# Shaping a minibinder for a Burkholderia DUF3562 protein

Our target was a DUF3562 domain-containing protein from Burkholderia, and this sequence may be just one domain of it: MAAQINVEEIVESIASETRMPKETVSELYEKTLAEYRDGARILDYVALLAAKRVRDDLRQQQKRH

The site ran from the target's Glu35 to Gln60. It comprised helical stretches bearing tyrosines, leucines and many charged side chains, plus a loop from Asp38 to Ile42.

We began with this 88-residue minibinder, which could not be confidently placed on the target: PLPPPESMSAREQFAELSRQLRESARILPGRASREARRTAREAERAARSDDSDVKEAALLNAVRAAGEIPSPYFHRLLGHAVAVWTSQ

A model of the two together, with the target as the first chain:
Amino acid sequence: MAAQINVEEIVESIASETRMPKETVSELYEKTLAEYRDGARILDYVALLAAKRVRDDLRQQQKRH
Amino acid sequence: PLPPPESMSAREQFAELSRQLRESARILPGRASREARRTAREAERAARSDDSDVKEAALLNAVRAAGEIPSPYFHRLLGHAVAVWTSQ
């Protein structure tokens, strides 16, 4: 079985790392993924870049608390 | 021989991405060639910049251009650069 990028696993990993609710992470991730996917054909890289951006954005938000 | 991506610093990765994009632009048709050259300029800027947003934009645009780049070495380099970036 080939390994695949799994949105649910990405969202769960980010939610655990940032201690954010899964629903909040899911909304941000889907939005970021949609923005990054425009024009891209290598979807696995797009998913990784979007996850990095969501992680960074949430950590930055938490620093301002 | 081309250096293995694993032997490169992050700055070197961006510089080599730029070089590979310019090489590909020489053999690509019109619009794809212009896109590759534009993307190469972004990667070169990222190699010299400490700005995280500049570096991320360069990687995203390289990913968007990658579907038109035939070089196997470019794809190995891009995959490695994305992995390094997203592991931080």
């Amino acid at each position: 079985m080939a390994a695949q990028i799994n949105v649910e696993e990405i969202v769960e990993s980010i939610a655990s790392e940032t201690r954010m609710p899964k629903e909040t992470v899911s909304e941000l991730y889907e939005k970021t993924l949609a923005e990054y996917r425009d024009g891209a054909r290598i979807l696995d890289y797009v998913a990784l870049l979007a996850a990095k951006r969501v992680r960074d954005d949430l950590r930055q938000q938490q620093k301002r608390h | 021989p081309l250096p293995p991506p694993e032997s490169m610093s992050a700055r070197e990765q961006f510089a080599e991405l730029s070089r590979q994009l310019r090489e590909s632009a020489r053999i690509l048709p019109g619009r794809a060639s212009r896109e590759a050259r534009r993307t190469a300029r972004e990667a070169e800027r990222a190699a010299r910049s400490d700005d995280s947003d500049v570096k991320e934009a360069a990687l995203l645009n390289a990913v968007r251009a990658a579907g038109e780049i035939p070089s196997p070495y470019f794809h190995r380099l891009l995959g490695h650069a994305v992995a390094v970036w997203t592991s931080q």

Every structure here was computed, and every verdict on binding was a prediction drawn from a modeled interface, not a measurement. Each variant was built on the current lead and compared with it. Mutations always refer to the binder.

## 1. Ser52Tyr + Glu56Asn

Predicted affinity increased, and this variant became the current lead. A defined pose emerged, with both new residues facing the target from the binder's third helix. Tyr52 lay against the target's Lys52, Arg53 and Asp56, hydrogen-bonding to the last, while Asn56 hydrogen-bonded to the target's Tyr36. A broad ring and a neutral amide plausibly suited this surface, though their contributions could not be separated.

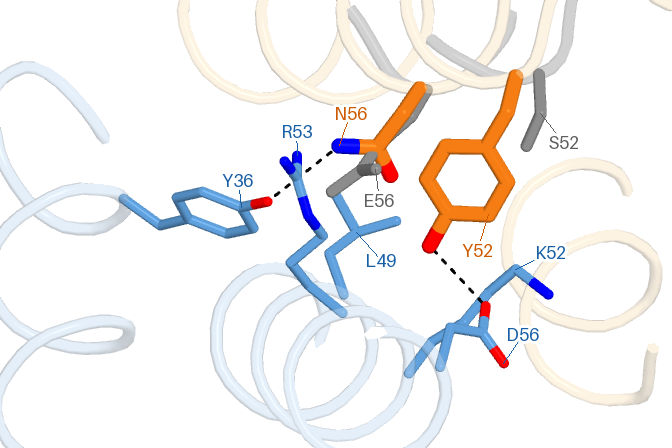
Ser52Tyr + Glu56Asn near the target's Tyr36, Lys52, Arg53 and Asp56, with old side chains gray, new ones orange and target residues blue. These views use one predicted model apiece and draw its polar contacts as dashes; the text goes by what most predictions agree on, which may be fewer bonds.

## 2. Arg64Ala + Thr86Asp

Computed binding went down sharply, and no reliable pose remained. From helix 3, the binder's Arg64 had hydrogen-bonded to the backbone of the target's Glu35 and Asp38 and rested on Gly39 and Ala40. Its Thr86, in helix 4, had touched the target's Leu48, Leu49 and Lys52. Either removing the hydrogen-bond donor or putting a charge beside leucines could have been responsible.

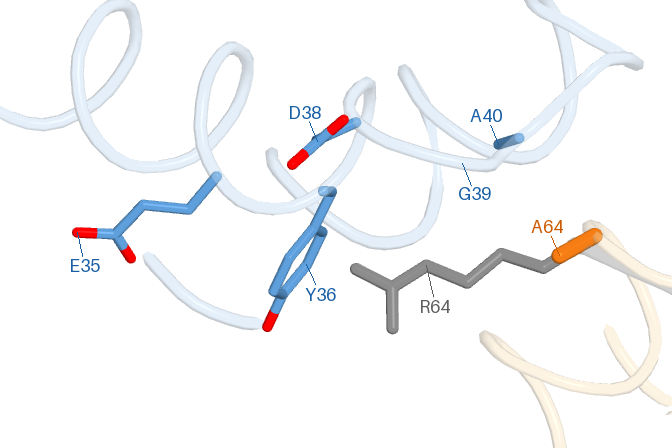
Arg64Ala beside the target's Glu35, Asp38, Gly39 and Ala40.

## 3. Leu60Asn

This variant was predicted to bind far worse, and it could no longer be placed with confidence. The binder's Leu60, in helix 3, had nestled against the target's Tyr36 and Leu49. Asparagine is similar in size but polar, so this patch probably needed a hydrophobic partner.

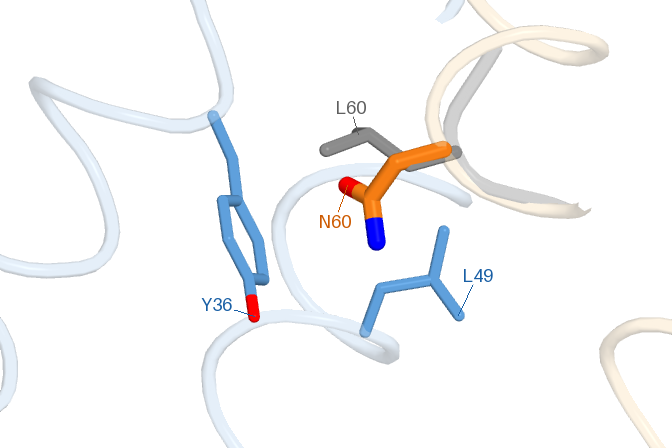
Leu60Asn with the target's Tyr36 and Leu49.

## 4. Arg64Pro + Leu78Phe

Predicted affinity decreased steeply, leaving the pose uncertain. Proline could not supply the binder's Arg64 hydrogen bonds, and it tends to disrupt helices. Meanwhile, a bulkier ring replaced the binder's Leu78, which had leaned on the target's Tyr45 from helix 4. The damage could not be assigned to either alone.

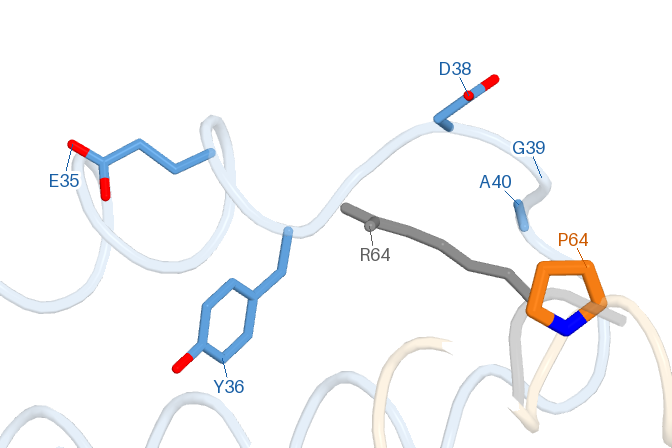
Arg64Pro next to the target's Glu35, Asp38, Gly39 and Ala40.

## 5. Arg64Leu

Computed binding fell a long way, with no dependable pose. Here position 64 changed by itself. Leucine suits a helix and offers nonpolar surface, but its side chain cannot donate hydrogen bonds. That suggested arginine's charged tip mattered for holding the target's backbone at Glu35 and Asp38.

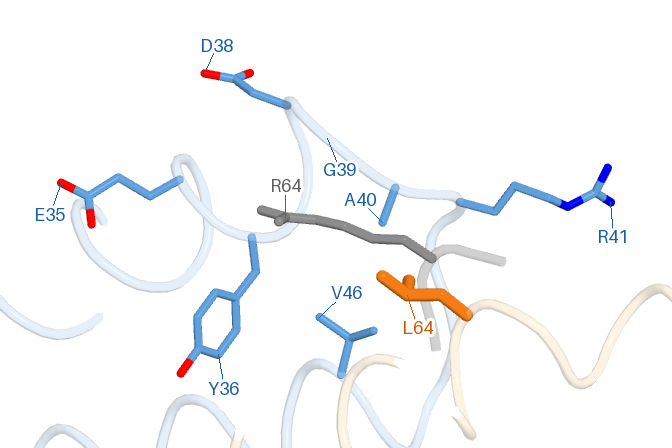
Arg64Leu near the target's Glu35, Asp38, Gly39 and Ala40.

## 6. Arg64Met

The methionine variant was also predicted to bind much worse and lacked a credible pose. Methionine resembles arginine's long, flexible stem without its positive end. Reach alone was apparently insufficient at the target's loop.

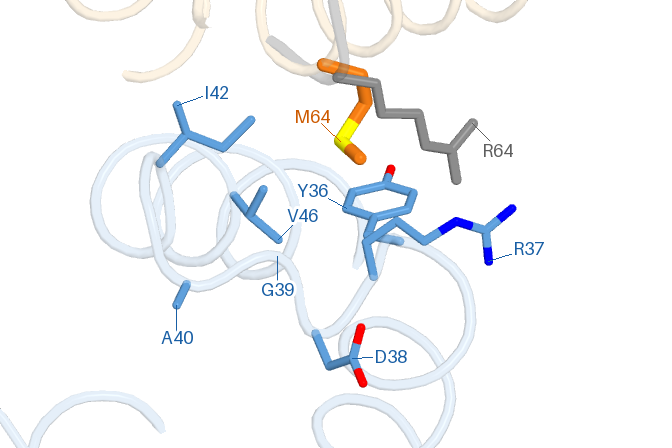
Arg64Met alongside the target's Asp38, Gly39 and Ala40.

## 7. Gly67Ser

Predicted affinity was essentially unchanged, so the current lead stayed. The binder's Gly67, in helix 3, had only grazed the target's Arg41, whereas serine made fuller contact. There seemed to be room for a small side chain, but no evident reward.

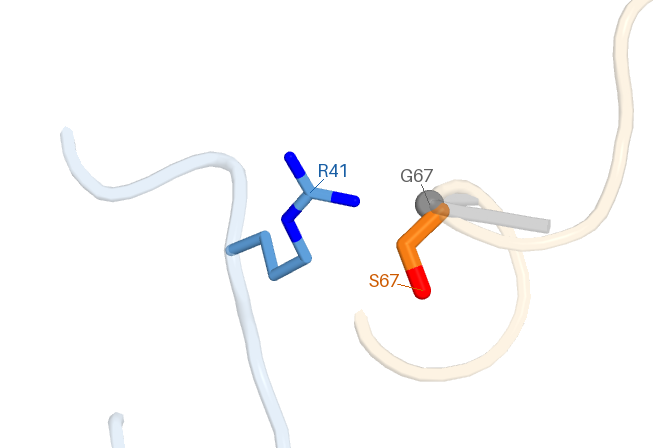
Gly67Ser beside the target's Arg41.

## 8. Arg64Lys

Computed binding went up, and lysine was carried forward. The binder's Lys64 kept the hydrogen bond to the target's Asp38 backbone and the contact with Ala40, while giving up Glu35 and Gly39. The binder's Gly67 also gained a backbone hydrogen bond to the target's Arg41. Lysine preserved a positive donor on a long stem, and its slimmer tip may have let the helix settle better against the loop.

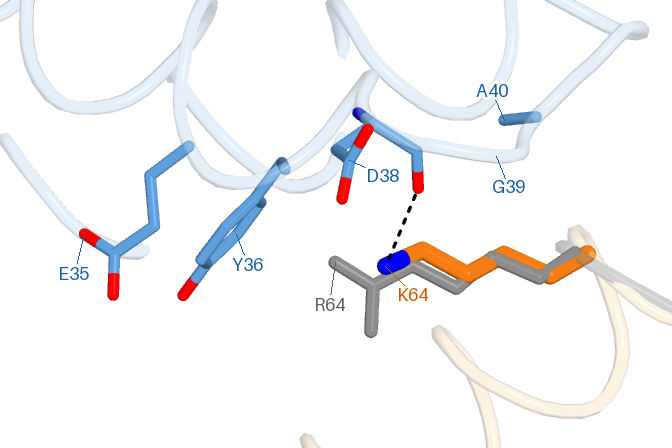
Arg64Lys with the target's Glu35, Asp38, Gly39 and Ala40.

## 9. Trp85Phe

This variant was predicted to bind worse. In helix 4, the binder's Trp85 had rested on the target's Lys52 and bonded to it through its own backbone. Phenylalanine lost that hydrogen bond but still touched Lys52, and both it and the binder's Leu59 picked up the target's Leu49. Extra hydrophobic contact was thus no guarantee of improvement; perhaps a ring without any polar group fitted less well beside lysine.

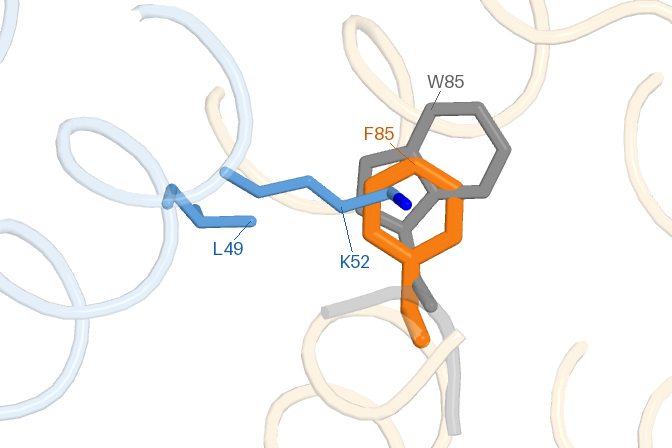
Trp85Phe near the target's Leu49 and Lys52.

## 10. Gln88Glu

Predicted affinity increased substantially, giving us a new lead. The binder's last residue, beyond helix 4, only brushed the target's Lys52 both before and after, while the binder's Lys64 gained contact with the target's Gly39. Those contacts hardly explained so large a gain. Longer-range attraction between glutamate and the positive lysine was one possibility.

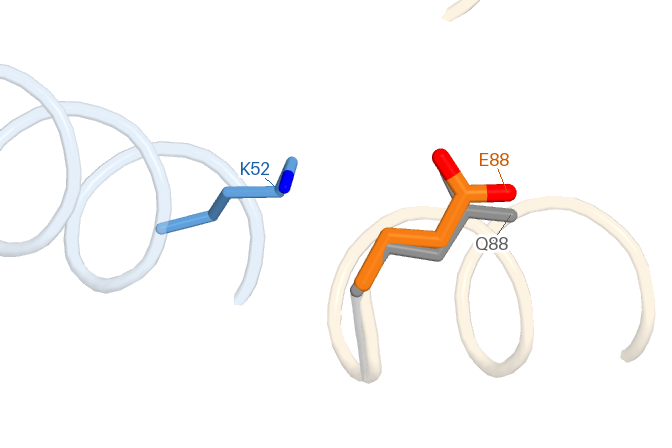
Gln88Glu near the target's Lys52.

## 11. Asp53Glu + Lys64Asp

Computed binding dropped heavily, and the pose became unreliable. The binder's Asp53, in helix 3, had formed a salt bridge with the target's Arg53, and glutamate retained the necessary charge. Aspartate at 64, however, put a short, negative side chain where lysine had donated to the target's Asp38 backbone. That reversal was the likelier cause, although it was not tested alone.

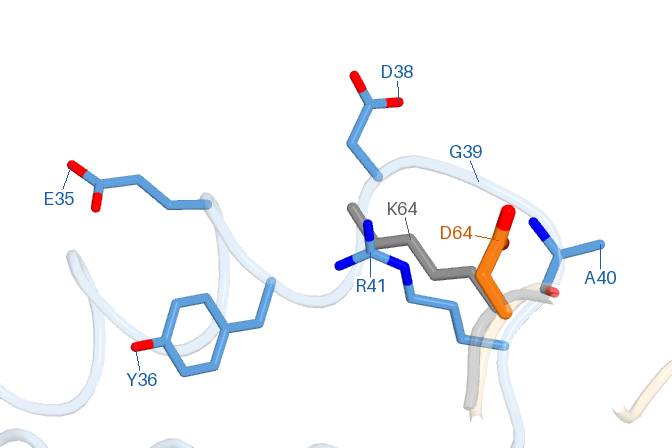
Lys64Asp beside the target's Glu35, Asp38, Gly39 and Ala40.

## 12. Ala66Val + Glu68Gln

This pair in helix 3 was predicted to bind far worse. The binder's Val66 pressed on the target's Ile42, which alanine had scarcely reached. Gln68 lost glutamate's salt bridge to the target's Arg41, and the binder's Gly67 lost its backbone hydrogen bond to that same arginine. Crowding by valine, the missing negative charge, or both may have unsettled the fit to the loop.

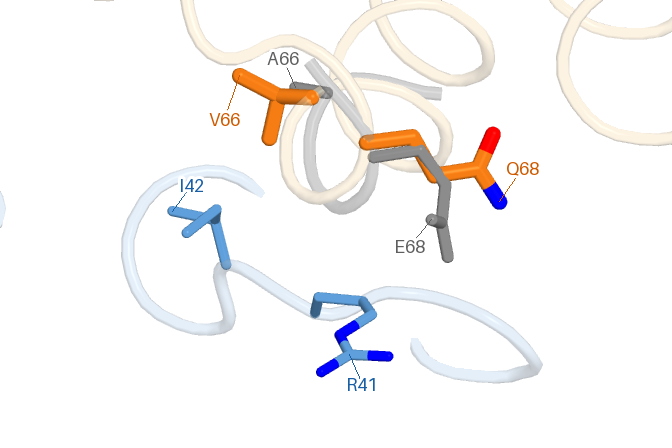
Ala66Val + Glu68Gln with the target's Arg41 and Ile42.

## 13. Trp85Glu

Predicted affinity decreased greatly, even though the binder's Glu85 kept both the backbone hydrogen bond and the contact with the target's Lys52. Elsewhere, the binder's Tyr52 shifted toward the target's Asp57 and Gln60, losing its Arg53 contact and Asp56 hydrogen bond. The binder's Asp53 came near the like-charged target Asp57, and its Lys64 left the target's Gly39. A large ring at 85 may have helped position the whole binder.

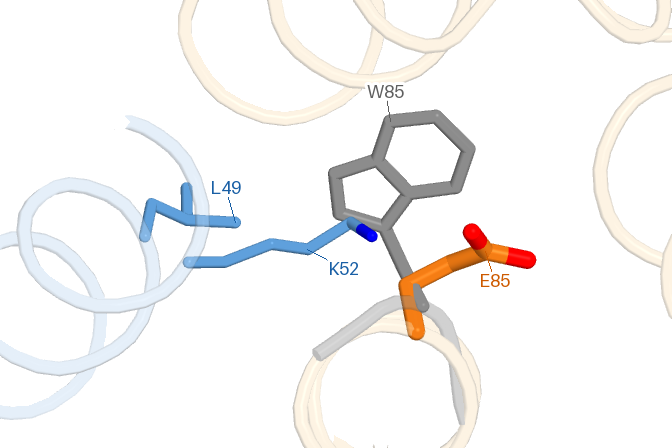
Trp85Glu near the target's Leu49 and Lys52.

## 14. Tyr52Ser + Trp85Phe

Computed binding went down markedly. The binder's Ser52 still hydrogen-bonded to the target's Asp56 but lost tyrosine's packing along Lys52, Arg53 and Asp56. Phe85 again touched the target's Leu49 and Lys52 without the backbone bond, and new contacts from the binder's Asn56 did not compensate. Trp85Phe alone had cost less on an earlier lead, hinting that the ring at 52 mattered beyond its hydroxyl.

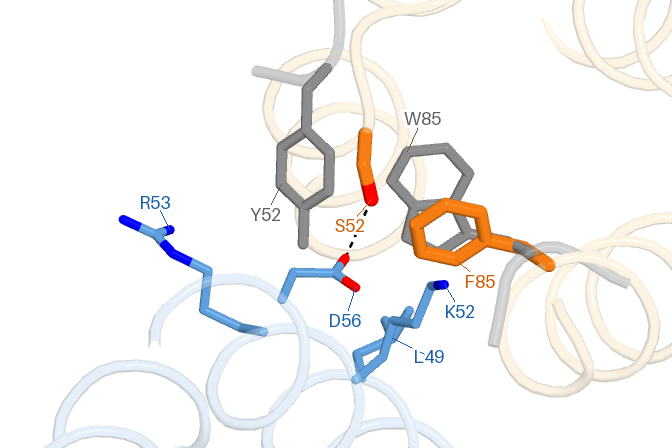
Tyr52Ser + Trp85Phe with the target's Leu49, Lys52, Arg53 and Asp56.

## 15. Lys64Asn + Ala66Gly

This variant was predicted to bind much worse, and no convincing pose was found. Asparagine can donate hydrogen bonds, but it lacks the length and charge that the binder's Lys64 had brought to the target's loop. Glycine removed a faint contact with the target's Ile42 and may have loosened helix 3. Either could have contributed.

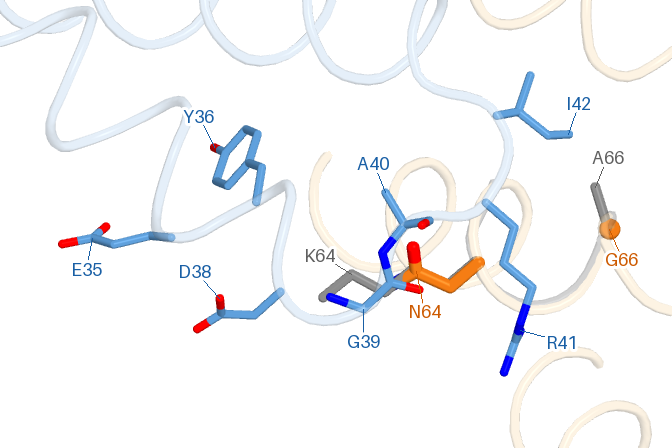
Lys64Asn + Ala66Gly near the target's Asp38, Gly39, Ala40 and Ile42.

## 16. Glu68Asp + Trp85Tyr

Predicted affinity increased, and both mutations entered the current lead. The binder's shorter Asp68 kept its charge but had no lasting target contact, so the salt bridge to the target's Arg41 was dispensable here. Tyr85 lay on the target's Leu49 and Lys52 without the backbone bond, much as phenylalanine had. The binder's Tyr52 moved its hydrogen bond from the target's Asp56 to Asp57, and its Asn56 gained packing against the target's Tyr36. A ring with a polar group may have suited position 85, but neither mutation was isolated.

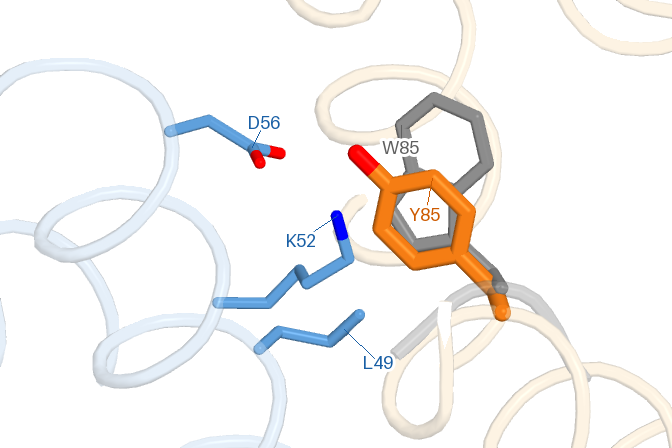
Trp85Tyr beside the target's Leu49, Lys52 and Asp56.

## 17. Leu59Trp + Ala66Ser

Computed binding fell sharply. In helix 3, the binder's Leu59 had sat against the target's Leu49, which tryptophan hardly touched despite its size. Ser66, like alanine, only skimmed the target's Ile42. The binder's Tyr52 swung back from the target's Asp57 to Asp56, and its Asn56 lost packing on the target's Tyr36. The bulky ring may have displaced the helix, though serine could have shared the blame.

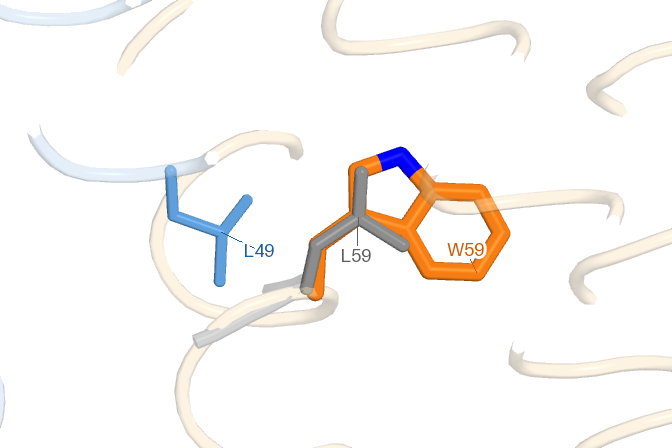
Leu59Trp with the target's Leu49.

## 18. Asp53Glu

Predicted affinity stayed about the same, and the current lead was retained. The binder's Glu53 preserved the salt bridge to the target's Arg53 and added packing there, but also approached the negative Asp57. Those effects may have canceled. This tolerance supported Lys64Asp as the main problem in variant 11.

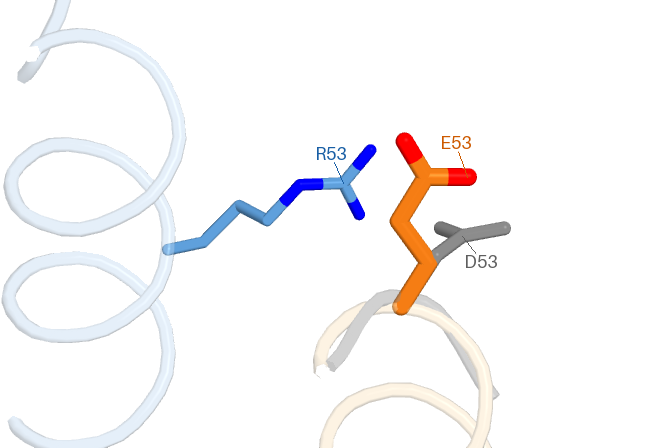
Asp53Glu beside the target's Arg53.

## What this target wants from a binder

The best design was variant 16, carrying Ser52Tyr + Glu56Asn + Arg64Lys + Glu68Asp + Trp85Tyr + Gln88Glu. It had a confident modeled interface and was predicted to bind far better than the start.

Its sequence was: PLPPPESMSAREQFAELSRQLRESARILPGRASREARRTAREAERAARSDDYDVKNAALLNAVKAAGDIPSPYFHRLLGHAVAVYTSE

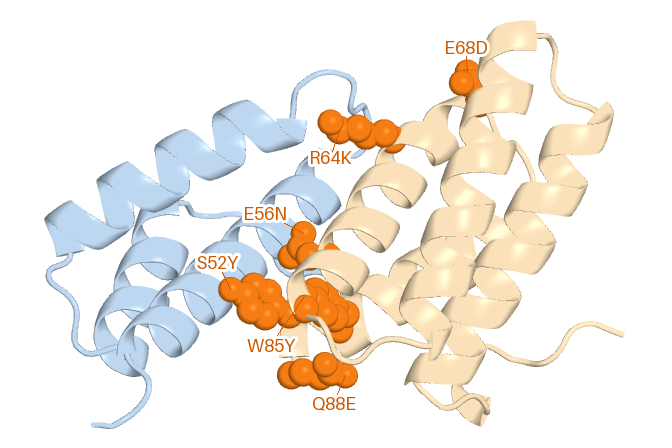
The whole final complex, with the target pale blue, the binder pale orange and side chains that differ from the start as orange spheres.

The predictions favored a hydrophobic center. The binder's Leu59 and Leu60 covered the target's Leu49, with Leu60 also meeting Tyr36. The binder's Val63, Leu78 and Val82 gathered around the target's Tyr45, and its Thr86 touched the target's Leu48, Leu49 and Lys52. Of these, only Leu60 was changed alone.

At the target's loop, they favored a long, positive donor at binder position 64, lysine above arginine, with small residues at 66 and 67. Along the target's charged helix, they favored a binder with tyrosine at 52, asparagine at 56, either acid at 53, tyrosine or tryptophan at 85, and glutamate at 88.

The clearest things to avoid, by these predictions, were a polar replacement for the binder's Leu60, a nonpolar side chain at 64, and phenylalanine or especially glutamate at 85. Extra bulk at 59 or 66 was also suspect, though it appeared only in paired mutations.